# Editing a minibinder against a Bradyrhizobium DUF6894 protein

The target was a DUF6894 domain-containing protein from an unclassified Bradyrhizobium.

Target sequence: MSSRYFFHIRHGEHGERVSIDDEGTEFASAREADDYGARVACDISMDDFHYGDAEVSVVDASGNEIARHPFYPKLNS

Starting minibinder sequence: SKVEELKEEIRKKIDEKLKEAGASEEEREEIRKRFERLLEKYEIDSEKALKKVLKSLKNVSKEGPENFGTTLQFIIFFAKAEAQ

Predicted structure:
């Protein structure tokens, strides 16, 4: 009882999908996919300051966006 | 070539991370294939981009094999964007 979720990157004033996930990942629930999206957004270190407003977009198999998570500055040192 | 050397170093690093996460040989092969598709999709062909990919992989420590593909997608996208 799992479903496929797609993890895109959104950026820009109109929320353009600058990275498209055309493969997807299976999760047992939307909550688990949402939690993963939040974690990957936190864990990915970005040096590109022009993408500071980028977001992970979590989309279910029906095409519905179920969550958005901004990328965060790296917290580890 | 230096590019090919960096790609091989990244392949080894991916395999190490997946082994540490308990991935089976089959799961590791799937991720290796996805890595090659991502390199092609984003046209990764420079030392600068590949060095960024390798650096970013150091920070990936908590992913299981099912989630690693998405992490690779994001790492490769940002590495290309910064190299451009």
């Amino acid at each position: 009882m799992s479903s496929r979720y797609f993890f895109h990157i959104r950026h820009g004033e109109h929320g353009e999908r600058v990275s498209i996930d055309d493969e997807g990942t299976e999760f047992a629930s939307a909550r688990e996919a949402d939690d993963y999206g939040a974690r990957v957004a936190c864990d990915i270190s970005m040096d590109d300051f022009h993408y500071g407003d980028a977001e992970v977009s979590v989309v279910d198999a029906s095409g519905n966006e179920i969550a958005r998570h901004p990328f965060y500055p790296k917290l580890n040192s | 070539s230096k590019v090919e050397e960096l790609k091989e170093e990244i392949r080894k690093k991916i395999d190490e991370k997946l082994k540490e996460a308990g991935a089976s040989e089959e799961e590791r092969e799937e991720i290796r294939k996805r890595f090659e598709r991502l390199l092609e999709k984003y046209e990764i062909d420079s030392e600068k981009a590949l060095k960024k990919v390798l650096k970013s992989l150091k920070n990936v420590s908590k992913e299981g094999p099912e989630n690693f593909g998405t992490t690779l997608q994001f790492i490769i996208f940002f590495a290309k964007a910064e190299a451009q």

All structures and binding changes described here were computed predictions, not laboratory measurements.

## The middle of helix 4 and the face of helix 2

Round 1 changed binder threonine 71 to arginine and phenylalanine 74 to isoleucine. The model suggested that these helix 4 edits left affinity higher than before. Thr71 had hydrogen-bonded to target Tyr36, whereas Arg71 lay against target Val40 and formed a salt bridge with Asp43. Ile74 kept the old ring's contacts with target Ile9 and Val40, gave up Phe7, Val56 and Phe71, and reached Ile44. Either the charge pairing or the smaller hydrophobic side chain may have helped. This variant became the current lead.

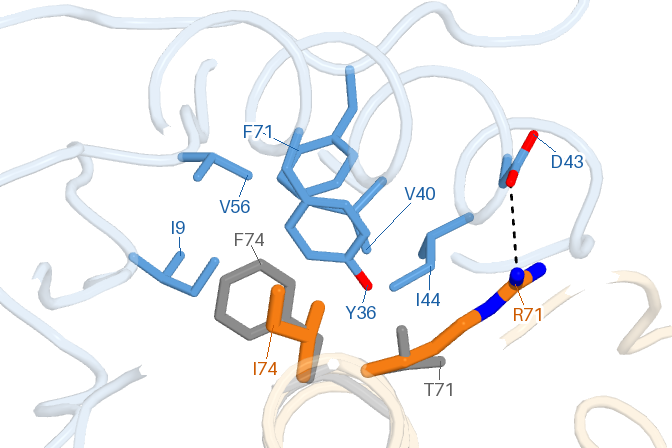
Threonine 71 to arginine and phenylalanine 74 to isoleucine, with old side chains gray, new ones orange, and target residues, including Ile9, Val40 and Asp43, blue. These views use one predicted model apiece and draw its polar contacts as dashes; the text counts only contacts that most of the models share.

Round 2 changed lysine 41 to arginine in helix 2, and arginine 71 to lysine. The variant's predicted affinity seemed far lower than the current lead's. Position 41 still bonded to the target's Ile20 backbone and Asp22, and position 71 still paired with target Asp43, but binder residues 71 and 74 both lost touch with target Val40. Conserving charge was apparently not enough.

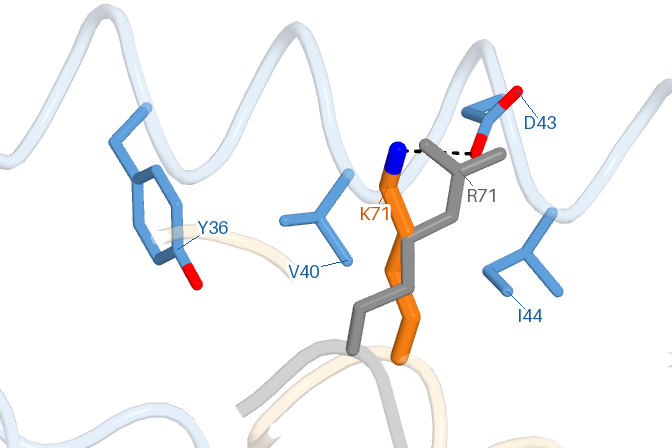
Arginine 71 to lysine, beside target Val40, Asp43 and Ile44.

Round 3 changed arginine 34 to glutamate and arginine 37 to proline, both in helix 2. Computed affinity turned out far lower. Both arginines had formed salt bridges with target Glu23, and Arg34 also with target Asp21. The variant could not be placed reliably. Glutamate would plausibly repel this acidic loop, and proline tends to break helices.

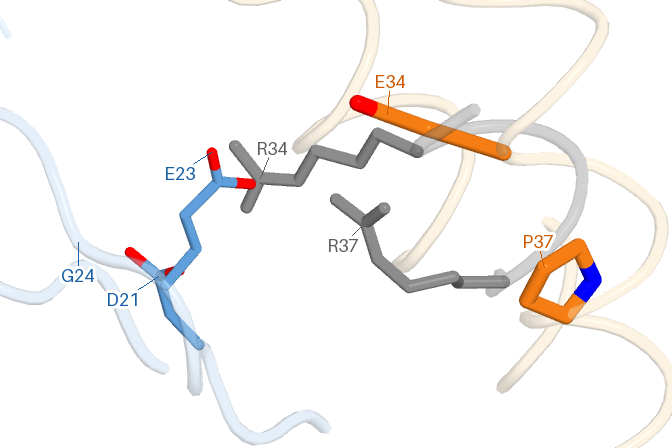
Arginine 34 to glutamate and arginine 37 to proline, with target Asp21 and Glu23.

Round 4 changed isoleucine 74 to tyrosine. The model suggested that this left affinity far lower. Tyr74 kept isoleucine's partners, added target Phe7, Val56 and Phe71, and hydrogen-bonded to the target backbone at Phe7 and His8. However, binder Glu63 lost target Tyr36, and binder Thr70 lost its bond to target Thr25. The bulky, polar-tipped ring may have gained its contacts at its neighbours' expense.

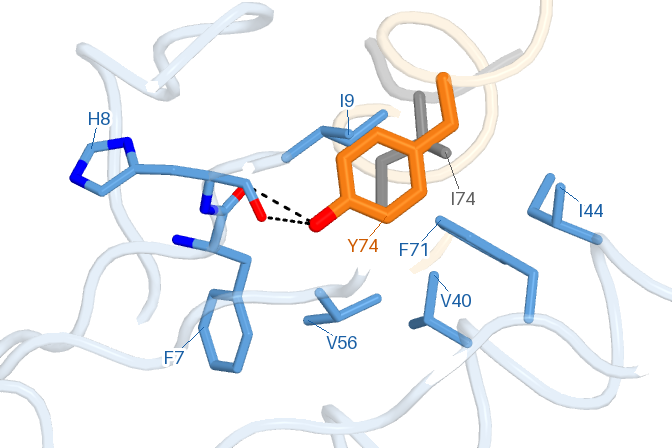
Isoleucine 74 to tyrosine, among target Phe7, His8, Ile9 and Val56.

## The C-terminal half of helix 4

Round 5 changed isoleucine 74 to alanine and phenylalanine 77 to methionine. Compared with the current lead's, modelled affinity appeared much lower. Ala74 only grazed isoleucine's former partners. The binder shifted, and position 77 left target Ile9, Val18 and Ser19 for Tyr36, Val40 and Asp43 on the target helix. Losing hydrophobic bulk probably loosened the seating of helix 4.

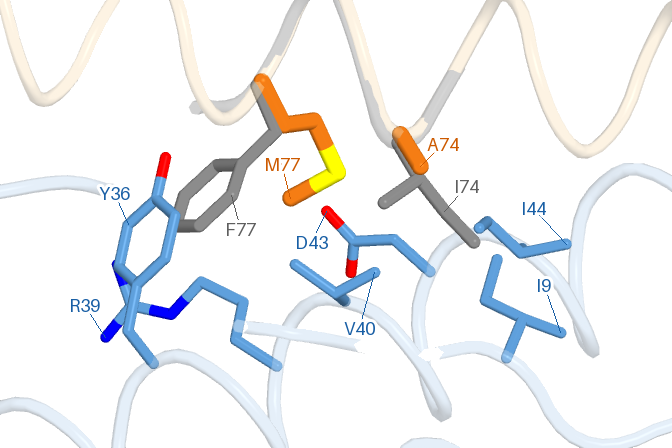
Isoleucine 74 to alanine and phenylalanine 77 to methionine near target Tyr36, Val40 and Asp43, with the old binder laid onto the new pose.

Round 6 changed glutamate 63 to histidine, in a binder loop, and phenylalanine 77 to methionine. Predicted affinity came out far lower. Glu63 had bonded to target Tyr36, and Phe77 had covered target strand residues. No dependable pose emerged to explain the drop, though methionine 77 had now featured in two setbacks, suggesting that a flat ring suited those strands better.

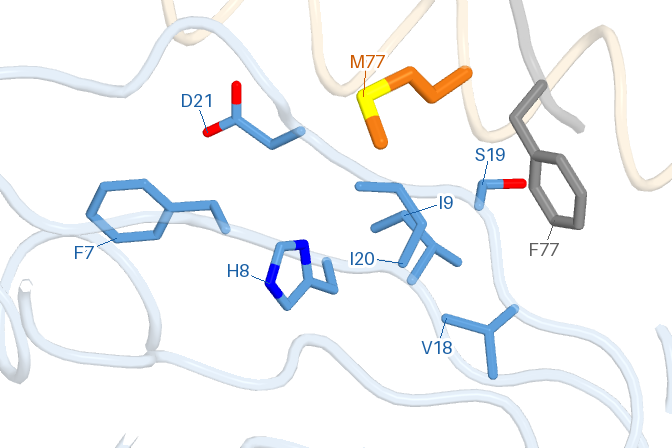
Phenylalanine 77 to methionine, with target Ile9, Val18 and Ser19.

Round 7 changed phenylalanine 78 to threonine and glutamate 82 to aspartate. According to the model, affinity fell steeply. Phe78 had nestled against target Phe49, Tyr51 and Phe71, while Glu82 had hydrogen-bonded to target His50. Neither replacement held a consistent contact, and the binder moved. The shorter side chains probably could not reach this aromatic patch.

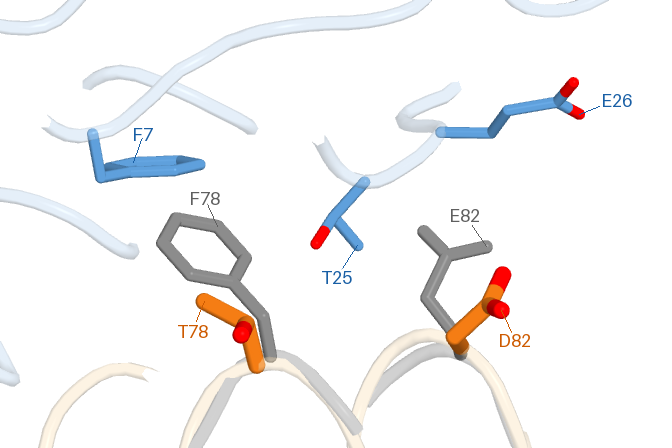
Phenylalanine 78 to threonine and glutamate 82 to aspartate, with target Phe7, Thr25 and Glu26 and the old binder laid onto the new pose.

Round 8 changed arginine 71 to leucine and phenylalanine 78 to leucine. Expected affinity seemed far below the current lead's. The variant's placement was too uncertain to read new contacts. Leucine could supply neither the charge that had paired with target Asp43 nor the ring that had met the aromatic patch, and either loss may have mattered.

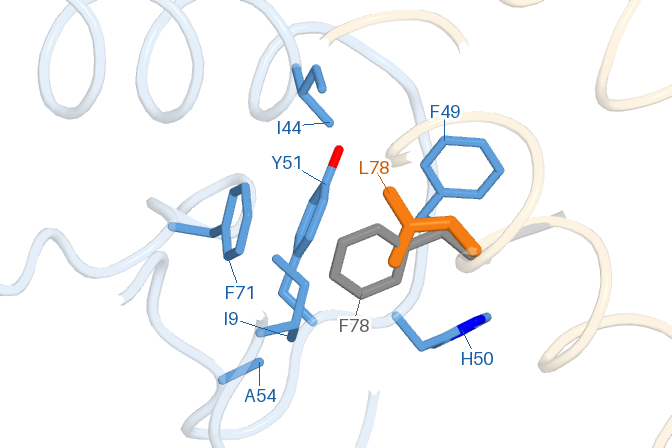
Phenylalanine 78 to leucine near target Phe49, Tyr51 and Phe71, with the variant laid onto the earlier pose.

## Around the rim of the interface

Round 9 changed glutamate 66 to lysine, early in helix 4. Computed affinity turned out higher. Glu66 had scarcely reached target Thr25, but Lys66 rested on target Thr25 and Phe27 and hydrogen-bonded to the Glu26 backbone. Binder Ile74 also gained contact with target Phe71. Lysine likely suited this strand because its long hydrocarbon stem can pack while its amine donates a hydrogen bond. The edit joined those from round 1 in the current lead.

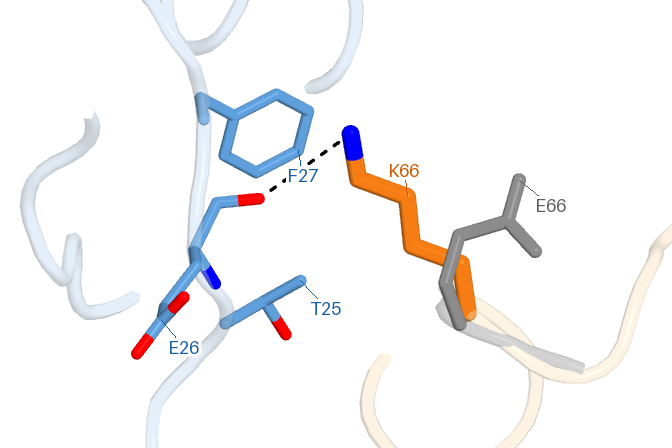
Glutamate 66 to lysine, beside target Thr25, Glu26 and Phe27.

Round 10 changed tyrosine 42 to methionine in helix 2, and phenylalanine 78 to alanine. The model suggested that the pair left affinity much lower. Tyr42 had hydrogen-bonded to target Ser19, whereas Met42, lacking a hydroxyl, found no lasting partner. Ala78 retained target Phe49 but lost Tyr51, Ala54 and Phe71. Both edits removed contacts, so the blame could not be assigned to just one.

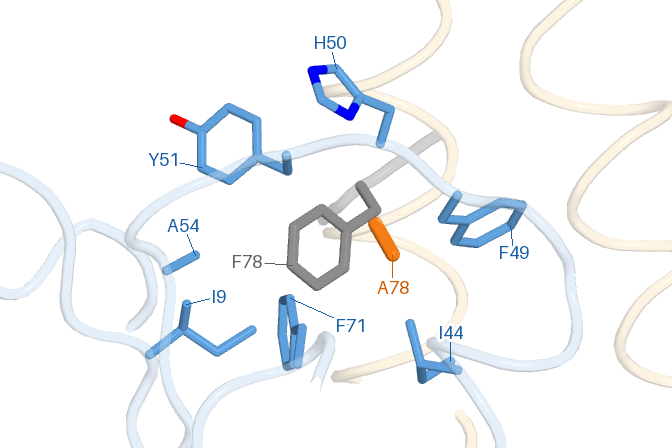
Phenylalanine 78 to alanine, with target Phe49, Tyr51, Ala54 and Phe71.

Round 11 changed arginine 34 to serine and, in helix 3, serine 56 to lysine. Predicted affinity appeared far lower than the current lead's. Ser34 gave up the salt bridges to target Asp21 and Glu23. Lys56 lost serine's hydrogen bond to target Asp47 and merely brushed Asp48. A positive charge placed near acidic residues apparently did not make up for specific pairings.

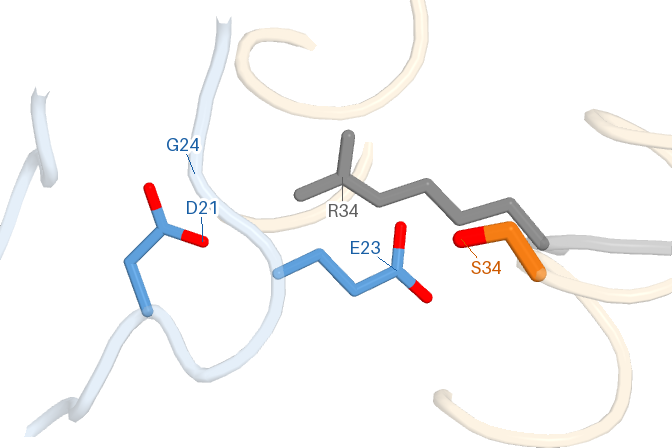
Arginine 34 to serine, beside target Asp21 and Glu23.

Round 12 changed lysine 41 to tyrosine and arginine 71 to tyrosine. Modelled affinity proved far lower. Tyr41 lost lysine's bonds to the target's Ile20 backbone and Asp22. Tyr71 still lay against target Val40, Asp43 and Ile44, but offered Asp43 a hydrogen bond in place of a salt bridge. Neutral rings probably served these acidic sites less well.

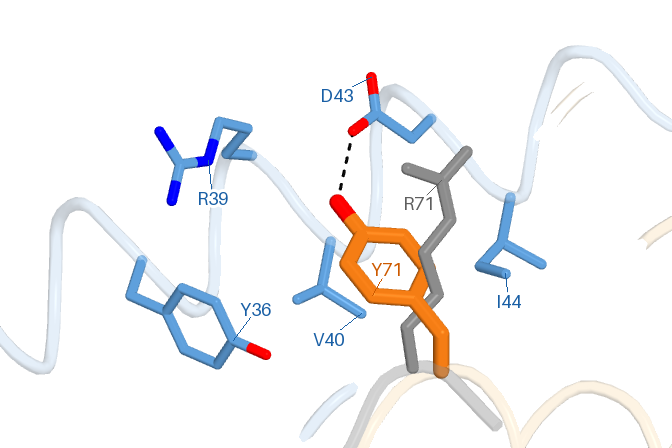
Arginine 71 to tyrosine, against target Val40, Asp43 and Ile44.

## The N-terminal half of helix 4

Round 13 changed asparagine 67 to methionine. The model indicated that this left affinity far lower than before. Like asparagine, Met67 touched target Tyr36 and hydrogen-bonded to it through the binder backbone. Only the packing of binder Glu63 against that tyrosine disappeared, so the contacts did little to explain so large a drop.

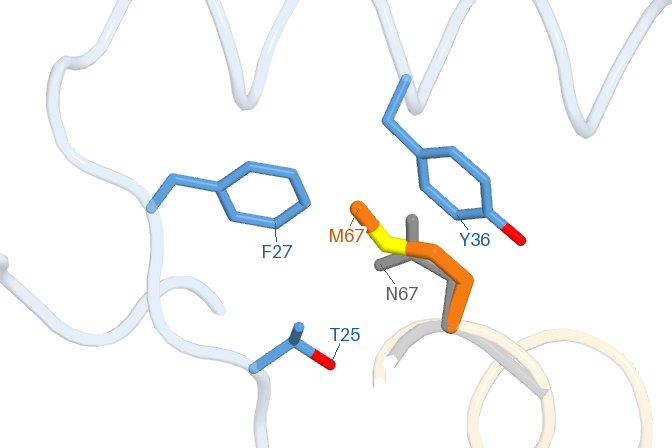
Asparagine 67 to methionine, with target Thr25, Phe27 and Tyr36.

Round 14 changed lysine 66 back to glutamate and glutamine 73 to histidine. The variant's computed affinity seemed much lower than the current lead's. Lys66 and Gln73 had bonded to the target backbone at Glu26 and Phe7, respectively. In a shifted pose, Glu66 instead met target Tyr51 and Gly52, and His73 met target Ile44. The old backbone bonds may have helped hold the helix in register.

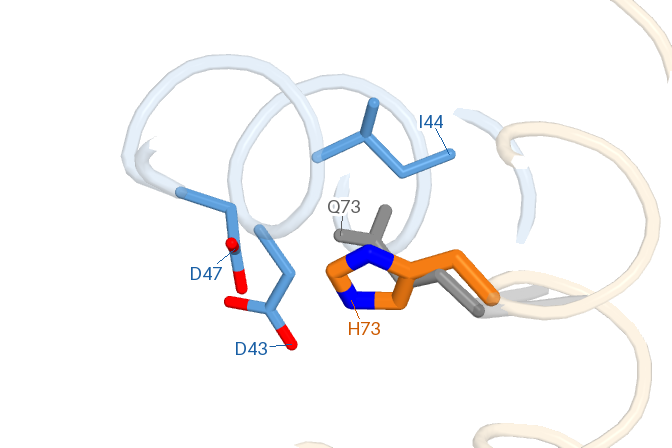
Glutamine 73 to histidine near target Asp43, Ile44 and Asp47, with the old binder laid onto the new pose.

Round 15 changed asparagine 67 to methionine and threonine 70 to isoleucine. Predicted affinity turned out higher. Thr70 had touched target Phe7 and Tyr36 and hydrogen-bonded to Thr25, whereas Ile70 sat among target Phe7, Phe27 and Val40. Met67 lost the backbone bond to target Tyr36 but now lay along Tyr36, Arg39 and Val40, and binder Ile75 gained target Ile44 and Phe49.

Since methionine alone had fared badly, isoleucine made the difference in that background, perhaps by letting both side chains settle onto a largely nonpolar surface. Isoleucine was not tested alone, and both edits entered the current lead.

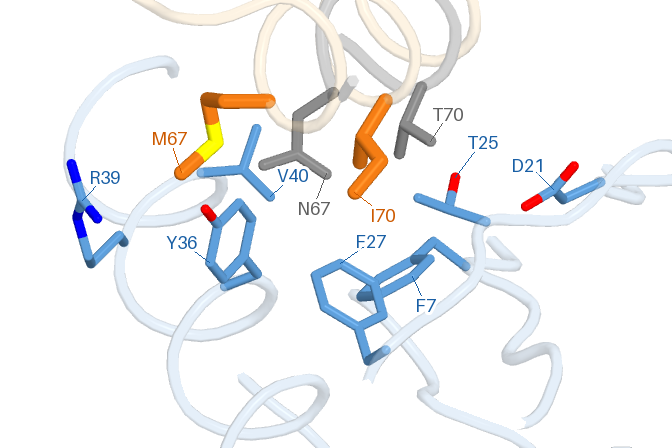
Asparagine 67 to methionine and threonine 70 to isoleucine, among target Phe7, Phe27, Tyr36, Arg39 and Val40.

## The hydrophobic centre and the aromatic patch

Round 16 changed arginine 71 to histidine and isoleucine 74 to tryptophan. The model suggested that these edits left affinity far lower. His71, usually neutral, touched target Asp43 without the salt bridge. Trp74 added target Phe7, Val56 and Phe71, but binder Arg34 and Ser56 lost their bonds to target Glu23 and Asp47, respectively. As in round 4, a large ring may have disturbed the fit elsewhere.

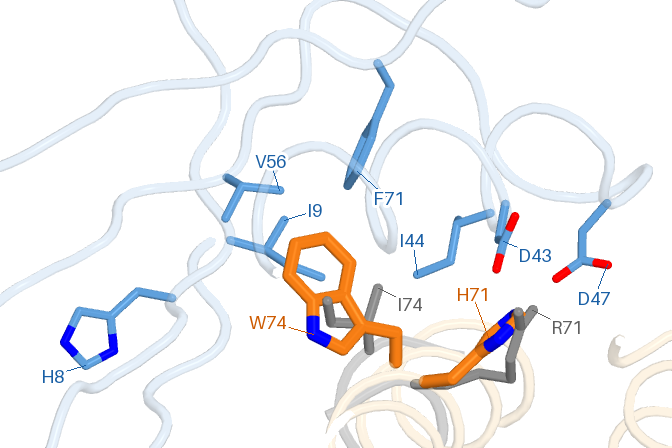
Arginine 71 to histidine and isoleucine 74 to tryptophan, with target Ile9, Asp43, Ile44 and Val56.

Round 17 changed phenylalanine 78 to glutamine. Against the current lead, expected affinity appeared far lower. Gln78 kept target Phe49 but lost Tyr51, Ala54 and Phe71, and new salt bridges elsewhere did not compensate. Because this edit came alone, it gave the clearest evidence that the aromatic patch favored a hydrophobic ring over a polar amide.

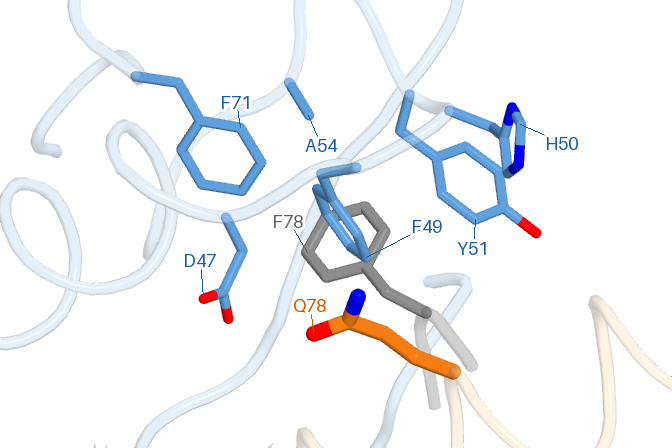
Phenylalanine 78 to glutamine, beside target Phe49, Tyr51, Ala54 and Phe71.

## The whole interface

The best design came from round 15 and carried Lys66, Met67, Ile70, Arg71 and Ile74. Its interface was modelled with confidence, and its predicted affinity was far higher than the starting design's.

Final sequence: SKVEELKEEIRKKIDEKLKEAGASEEEREEIRKRFERLLEKYEIDSEKALKKVLKSLKNVSKEGPKMFGIRLQIIIFFAKAEAQ

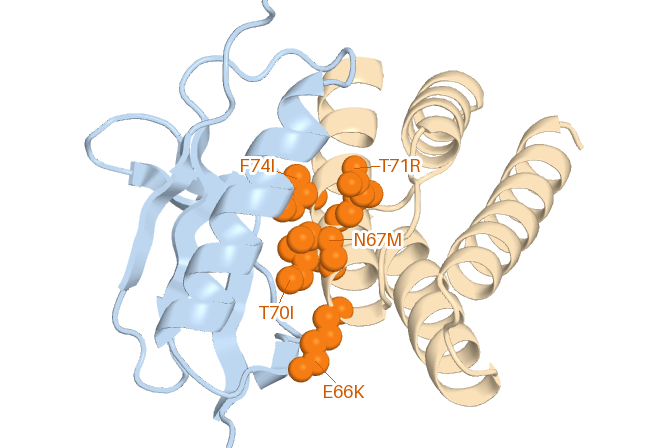
The final complex, with the target pale blue, the binder pale orange, and side chains that differ from the start as orange spheres.

The predictions favored an interface carried by a hydrophobic face on binder helix 4: Met67 together with Ile70 near target Tyr36 and Phe27, a medium-sized isoleucine at 74, and phenylalanines at 77 and 78 for the target's strands and aromatic patch. Around that face, they favored positive binder residues, with Arg71 at target Asp43, Lys66 at the target's Glu26 backbone, and Arg34, Arg37 and Lys41 along the target's acidic loop from Asp21 to Glu23. Binder Tyr42, Ser56, Gln73 and Glu82 supplied further hydrogen bonds.

Single edits argued against binder Tyr74, Gln78, and Met67 without Ile70. Less directly, since the edits came in pairs, the predictions disfavored alanine or other rings at 74, replacing Arg71 or either phenylalanine at 77 and 78, and removing the positive charges that helix 2 presented to the target.